The target is a SpoIIAA-like protein from Rufibacter, or possibly one domain of it: MTFRIIDTGMVTIARNPFYQLRVEETENRLYIIIKGAWDTQQELSHYAGHIKEALAILHPGFSILCDMREMGECSAAVQEIFLNVQRMIMAAGVDQIAEVHTLHNPGSEMAIELAKESKIPLNIFDSPEDALAWLSDLPTQP

The starting binder is a nanobody (VHH): QVQLQESGGGLVQAGGSLRLSCAASGSSISGKLAGWYRQAPGKQREFVAISGRGAILYAGSVKGRFTISRDNAKNTVYLQMNSLEPEDTAVYYCNVYRGTRDYWGQGTQVTVSA

The target surface considered here combines a helical stretch from Ser108 to Lys116, strand residues His101 and Leu122 to Phe125, the adjoining loops, and helical Trp134. Residues are numbered sequentially along each chain, not by an antibody scheme. All structures and binding effects described here are computed predictions, and none has been measured. The starting nanobody cannot be placed on the target with confidence and serves as the current lead at the outset.

Round 1 tests R53K in CDR2, and the variant ranks lower than the current lead. Lysine keeps the positive charge but lacks arginine's flat guanidinium group, which can stack on rings and donate several hydrogen bonds. Neither design has a reliable pose, so the difference cannot be traced to a contact. The binder keeps Arg53.

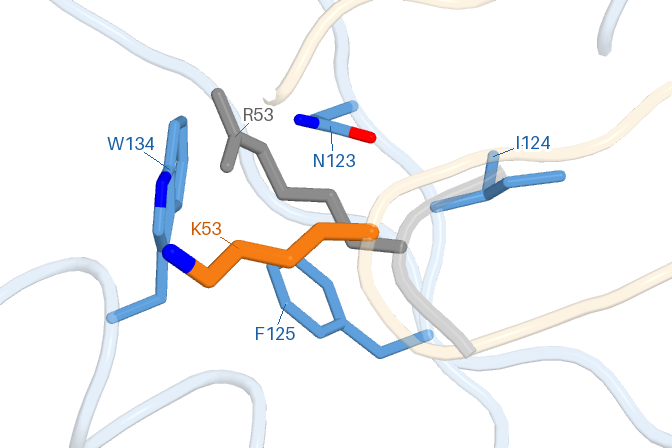
R53K near target Asn123, Ile124, Phe125 and Trp134, with the old side chain in gray, the new one in orange and target residues in blue. The close-ups each come from a single predicted structure, whose polar contacts are dashed; the discussion ignores those that don't recur across predictions.

In round 2, the CDR3 mutation Y97L is predicted to be deleterious. Leucine is still hydrophobic but gives up the aromatic ring and the hydroxyl. The binding geometry is uncertain both before and after, leaving open which loss matters, and binder Tyr97 stays.

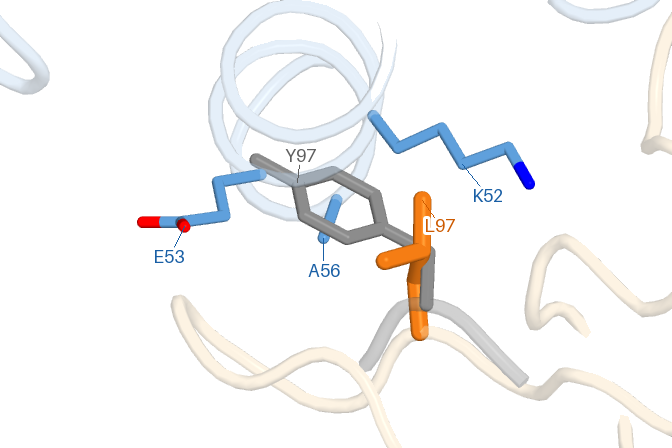
Y97L with target Lys52, Glu53 and Ala56, the old binder laid onto the new pose.

Round 3 introduces D102A, also in CDR3, and the result is expected to be a weaker binder. The mutation trades a negative charge for a methyl group. Again there is no dependable complex to explain the result, and the binder retains Asp102.

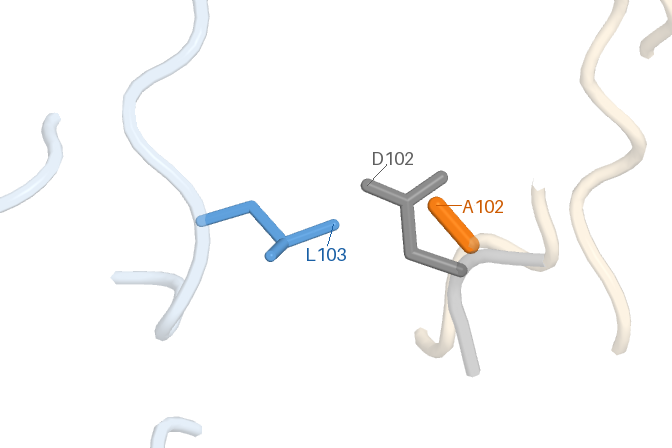
D102A with target Leu103, the old binder laid onto the new pose.

With L33P in CDR1, round 4 gives a design that ranks higher. The nanobody now takes up a confident pose, in which its Pro33 rests against the target's strand residue Ile124. Proline offers a compact nonpolar ring and restricts the backbone. Since leucine is also nonpolar, the gain probably reflects shape or loop conformation more than hydrophobicity. This variant becomes the current lead.

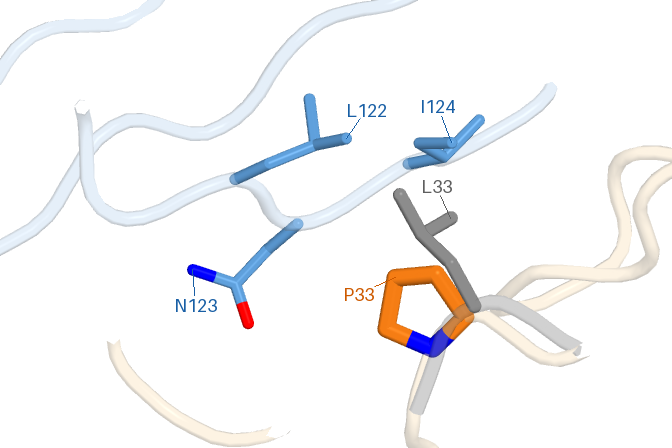
L33P beside target Leu122, Asn123 and Ile124.

Round 5 makes T100G in CDR3, and the modelled interaction gets weaker. Binder residue 100 only grazes target Lys119, whether it is threonine or glycine. Elsewhere, binder Pro33 gains packing on target Leu122, binder Arg53 forms a hydrogen bond to target Asn123, and binder Tyr37 switches from packing against target Lys116 to hydrogen bonding with it. These shifts do not account for the lower rank, and the mutation is not kept in this round.

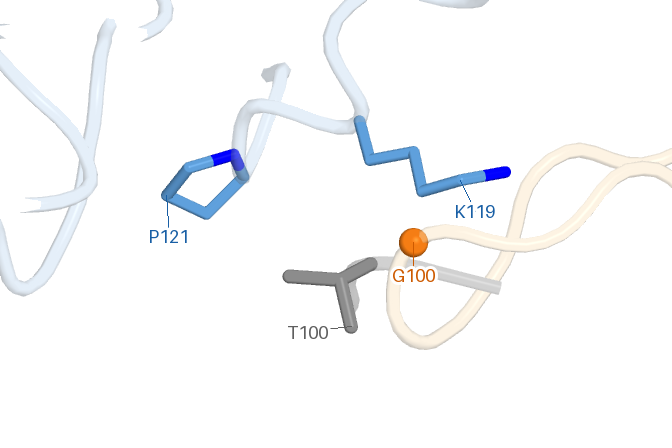
T100G beside target Lys119 and Pro121.

P33D, in round 6, is predicted to be strongly deleterious. The binder's Pro33 had lain against target Ile124, and with aspartate the pose becomes unreliable. A carboxylate is costly to shield from water next to a hydrocarbon side chain, and the backbone restraint is lost as well. Of the three residues tried here, only proline supports a confident complex, and it remains in the current lead.

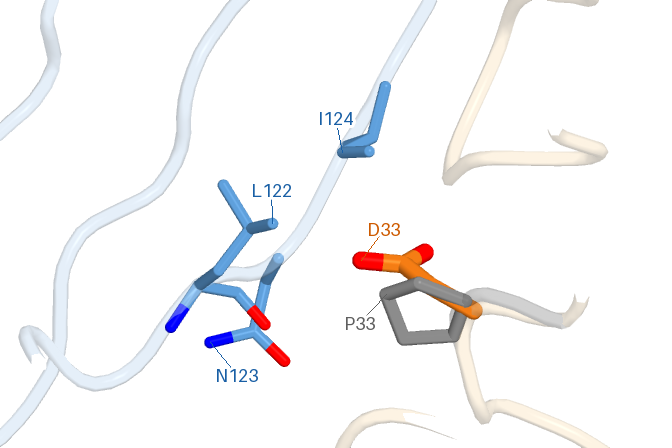
P33D laid onto the earlier design's pose, with target Leu122, Asn123 and Ile124.

Round 7 brings G54N in CDR2, which ranks far lower. Binder Gly54 makes only slight contact with target Asp126, yet the asparagine variant has no well-defined placement. The loop may need glycine's backbone freedom, or there may be no room for a side chain. Gly54 is retained.

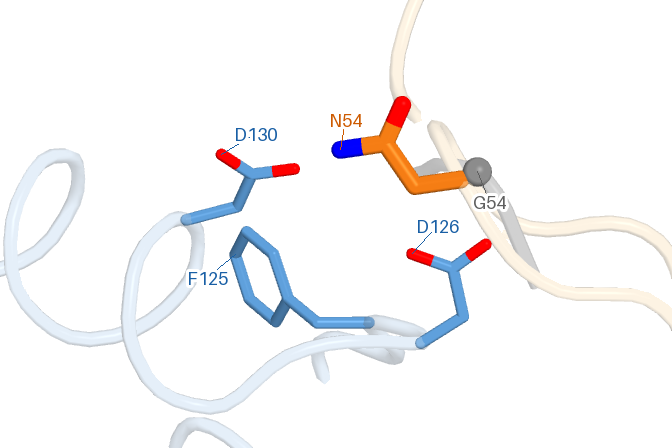
G54N laid onto the earlier design's pose, with target Phe125, Asp126 and Asp130.

The neighboring mutation A55G follows in round 8 and is expected to give a much weaker binder. Binder Ala55 nestles against target Ile124, Phe125 and Asp126, where the strand runs into a loop. Without its methyl group, the model no longer settles on a pose. Glycine plausibly leaves a gap here and also loosens CDR2, so the alanine stays.

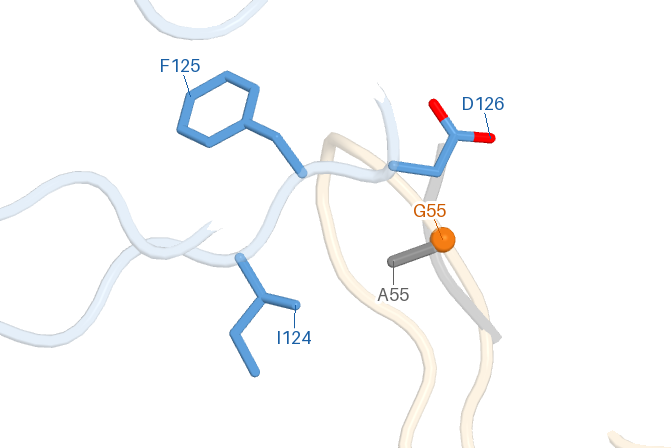
A55G laid onto the earlier design's pose, with target Ile124, Phe125 and Asp126.

In round 9, I56T in CDR2 is predicted to be beneficial. Both side chains just brush target Leu103, and the contact changes lie elsewhere. Binder Arg53 gains a hydrogen bond to target Asn123 and binder Tyr58 comes to rest on target Leu103, while binder Tyr37 loses its packing on target Lys116. Threonine keeps isoleucine's β-branching in a smaller, more polar form, which may suit a position at the rim and let CDR2 seat better. The mutation joins the current lead.

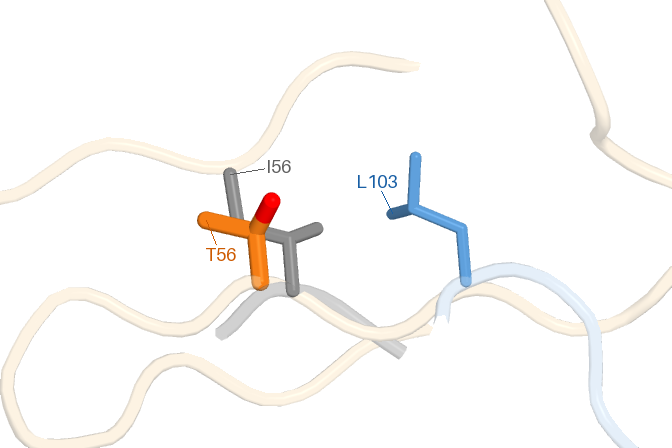
I56T beside target Leu103.

Round 10 combines K32D+T100G, in CDR1 and CDR3, and the modelled interaction gets stronger. Binder residue 32 has no persistent target contact as either lysine or aspartate. Binder Thr100 now lies against target Lys119 in the current lead, whereas glycine only skims target Lys119 and Ile120. Packing on target Ile112 also passes from binder Ile50 to Leu57.

The charge reversal might act at a distance or alter CDR1, but the contacts offer no clear explanation. T100G alone ranked lower in round 5, on a background without I56T, and K32D is not tested alone, so neither can take the credit. Both are carried forward.

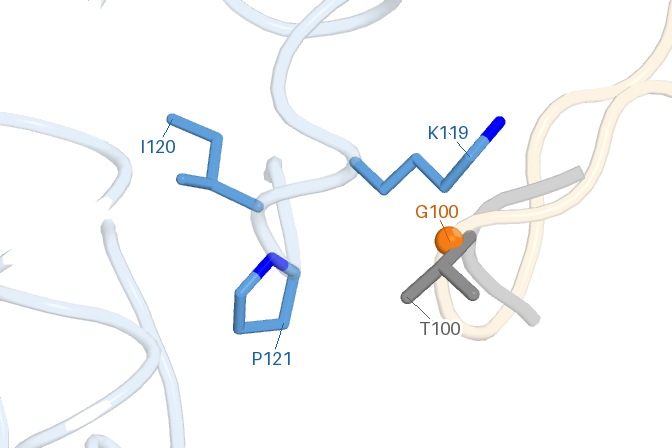
T100G beside target Lys119, Ile120 and Pro121.

R98I, the CDR3 mutation of round 11, ranks far below the current lead. Binder Arg98 has no steady partner on the target, yet replacing it removes confidence in the whole pose. Lost contacts do not explain this, although a branched hydrophobic residue could reshape the loop or be poorly suited to an exposed position. Arg98 is kept.

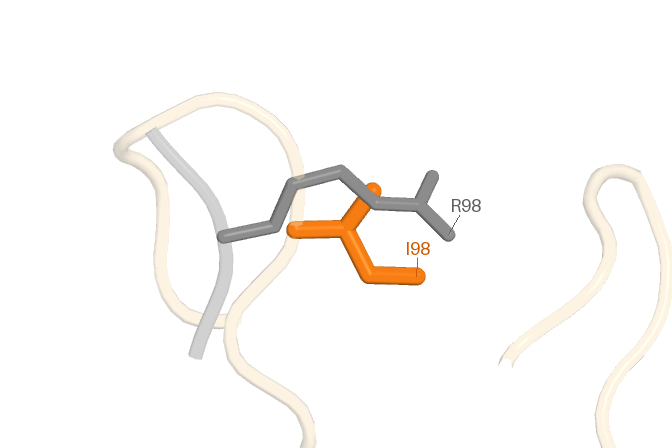
R98I laid onto the earlier design's pose, with no target residue close enough to be drawn.

Round 12 tries T56D, and the variant is expected to be a far weaker binder. Binder Thr56 lightly touches target Leu103, while the aspartate variant cannot be placed reliably. Isoleucine and threonine both allow a pose, which suggests that this position accepts some polarity but not a negative charge, or that it needs β-branching. Threonine remains.

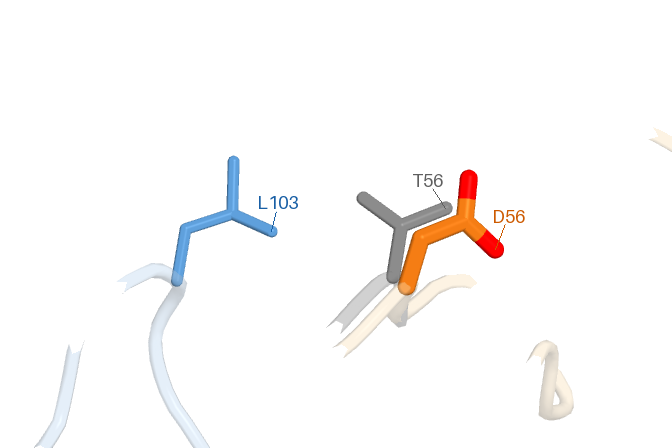
T56D beside target Leu103.

In round 13, L57I in CDR2 ranks higher. Leucine and isoleucine both pack against target His101, Ser108 and Ile112, where a strand meets the helix. With the same partners and the same side-chain size, the gain may come from a closer fit or from the backbone preference of a β-branched residue. The variant becomes the current lead.

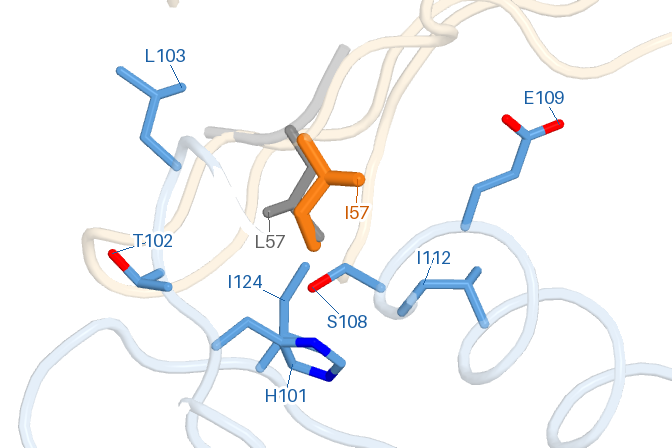
L57I among target His101, Leu103, Ser108, Glu109, Ile112 and Ile124.

For I50L+N95Y in round 14, the modelled interaction gets much weaker. In the current lead, binder Ile50 in CDR2 is again in contact with target Ile112, and binder Asn95 in CDR3 hydrogen bonds to target Lys116. The double mutant has no trustworthy pose. Leucine could disturb the fit against the helix, and a bulky tyrosine could crowd the lysine, but the effects cannot be separated. Neither mutation is kept.

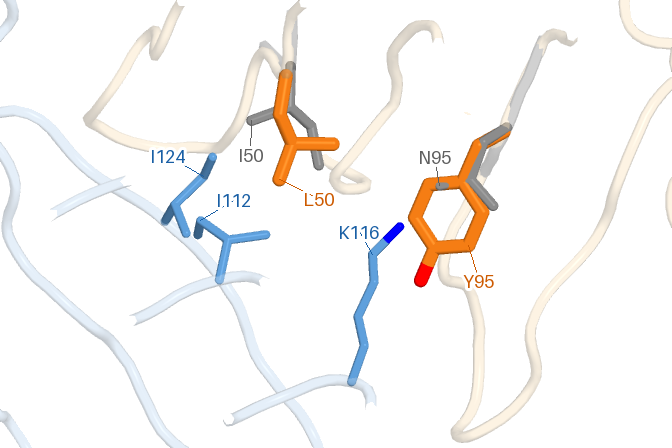
I50L+N95Y laid onto the earlier design's pose, with target Ile112, Lys116 and Ile124.

Round 15 pairs G31V+I57Y, which together are predicted to be highly deleterious. Binder Gly31 in CDR1 sits at the edge of target Asn123, and binder Ile57 lies against target His101, Ser108 and Ile112. After the changes, the complex is no longer confidently modelled. Valine may restrict CDR1, and tyrosine may be too large for a space that accepts leucine and isoleucine. Either or both could be responsible, and the current lead is unchanged.

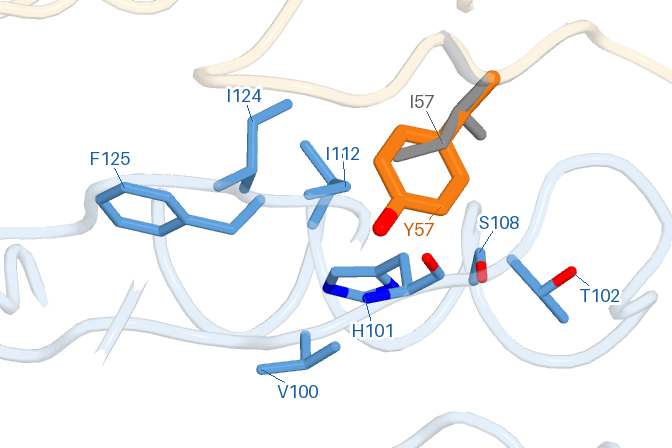
I57Y laid onto the earlier design's pose, with target His101, Ser108, Ile112, Ile124 and Phe125.

The best design overall comes from round 13 and carries K32D+L33P+I56T+L57I+T100G. It ranks far higher than the starting nanobody and has a confidently predicted interface. Its sequence is: QVQLQESGGGLVQAGGSLRLSCAASGSSISGDPAGWYRQAPGKQREFVAISGRGATIYAGSVKGRFTISRDNAKNTVYLQMNSLEPEDTAVYYCNVYRGGRDYWGQGTQVTVSA

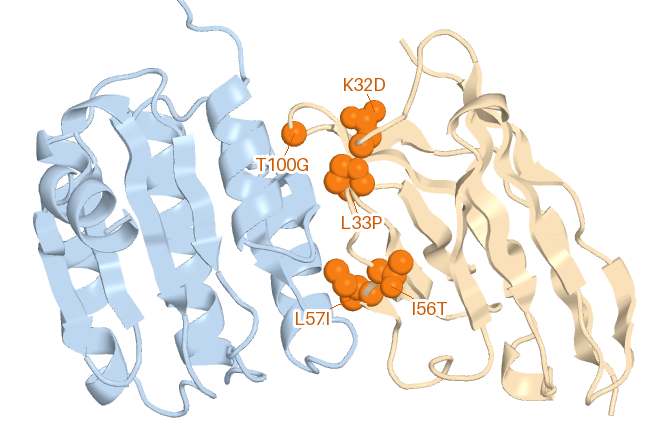
The whole final complex, with the target in pale blue, the binder in pale orange and side chains that differ from the start as orange spheres.

The predictions favor a binder that fits CDR2 closely against the target's strands and neighboring helix. Binder Arg53 makes a backbone-to-backbone hydrogen bond with target Ile124 and lies against target Phe125 and Trp134, followed by a flexible Gly54 and a small, well-packed Ala55. Aliphatic side chains at binder positions 50 and 57 cover target Ile112, with isoleucine preferred to leucine at 57. Binder Tyr58 rests on target Leu103, and framework Phe47 on target Glu109. Proline at binder position 33 and threonine at 56 are favored, perhaps mainly for how they set the loops.

The polar side of the modelled interface centers on target Lys116, which hydrogen bonds with binder Tyr37 and Asn95 and forms a salt bridge with binder Asp102. Tyr37 also bonds to target Glu113. Binder Tyr97 packs on target Lys116 and Leu122 and hydrogen bonds to the backbone of target Ala115 and Ile120. These roles suggest keeping the tyrosines, the amide and the acid, although the mutations at 97 and 102, like that at 53, were tested before a reliable pose existed.

On the binder, the predictions argue against aspartate at 33 or 56, asparagine at 54, glycine at 55 and isoleucine at 98. Tyrosine at 57 or 95 is also suspect, though each was tried only alongside another mutation. Positions with little or no target contact should not be assumed free to change, since several of the largest predicted losses arise there.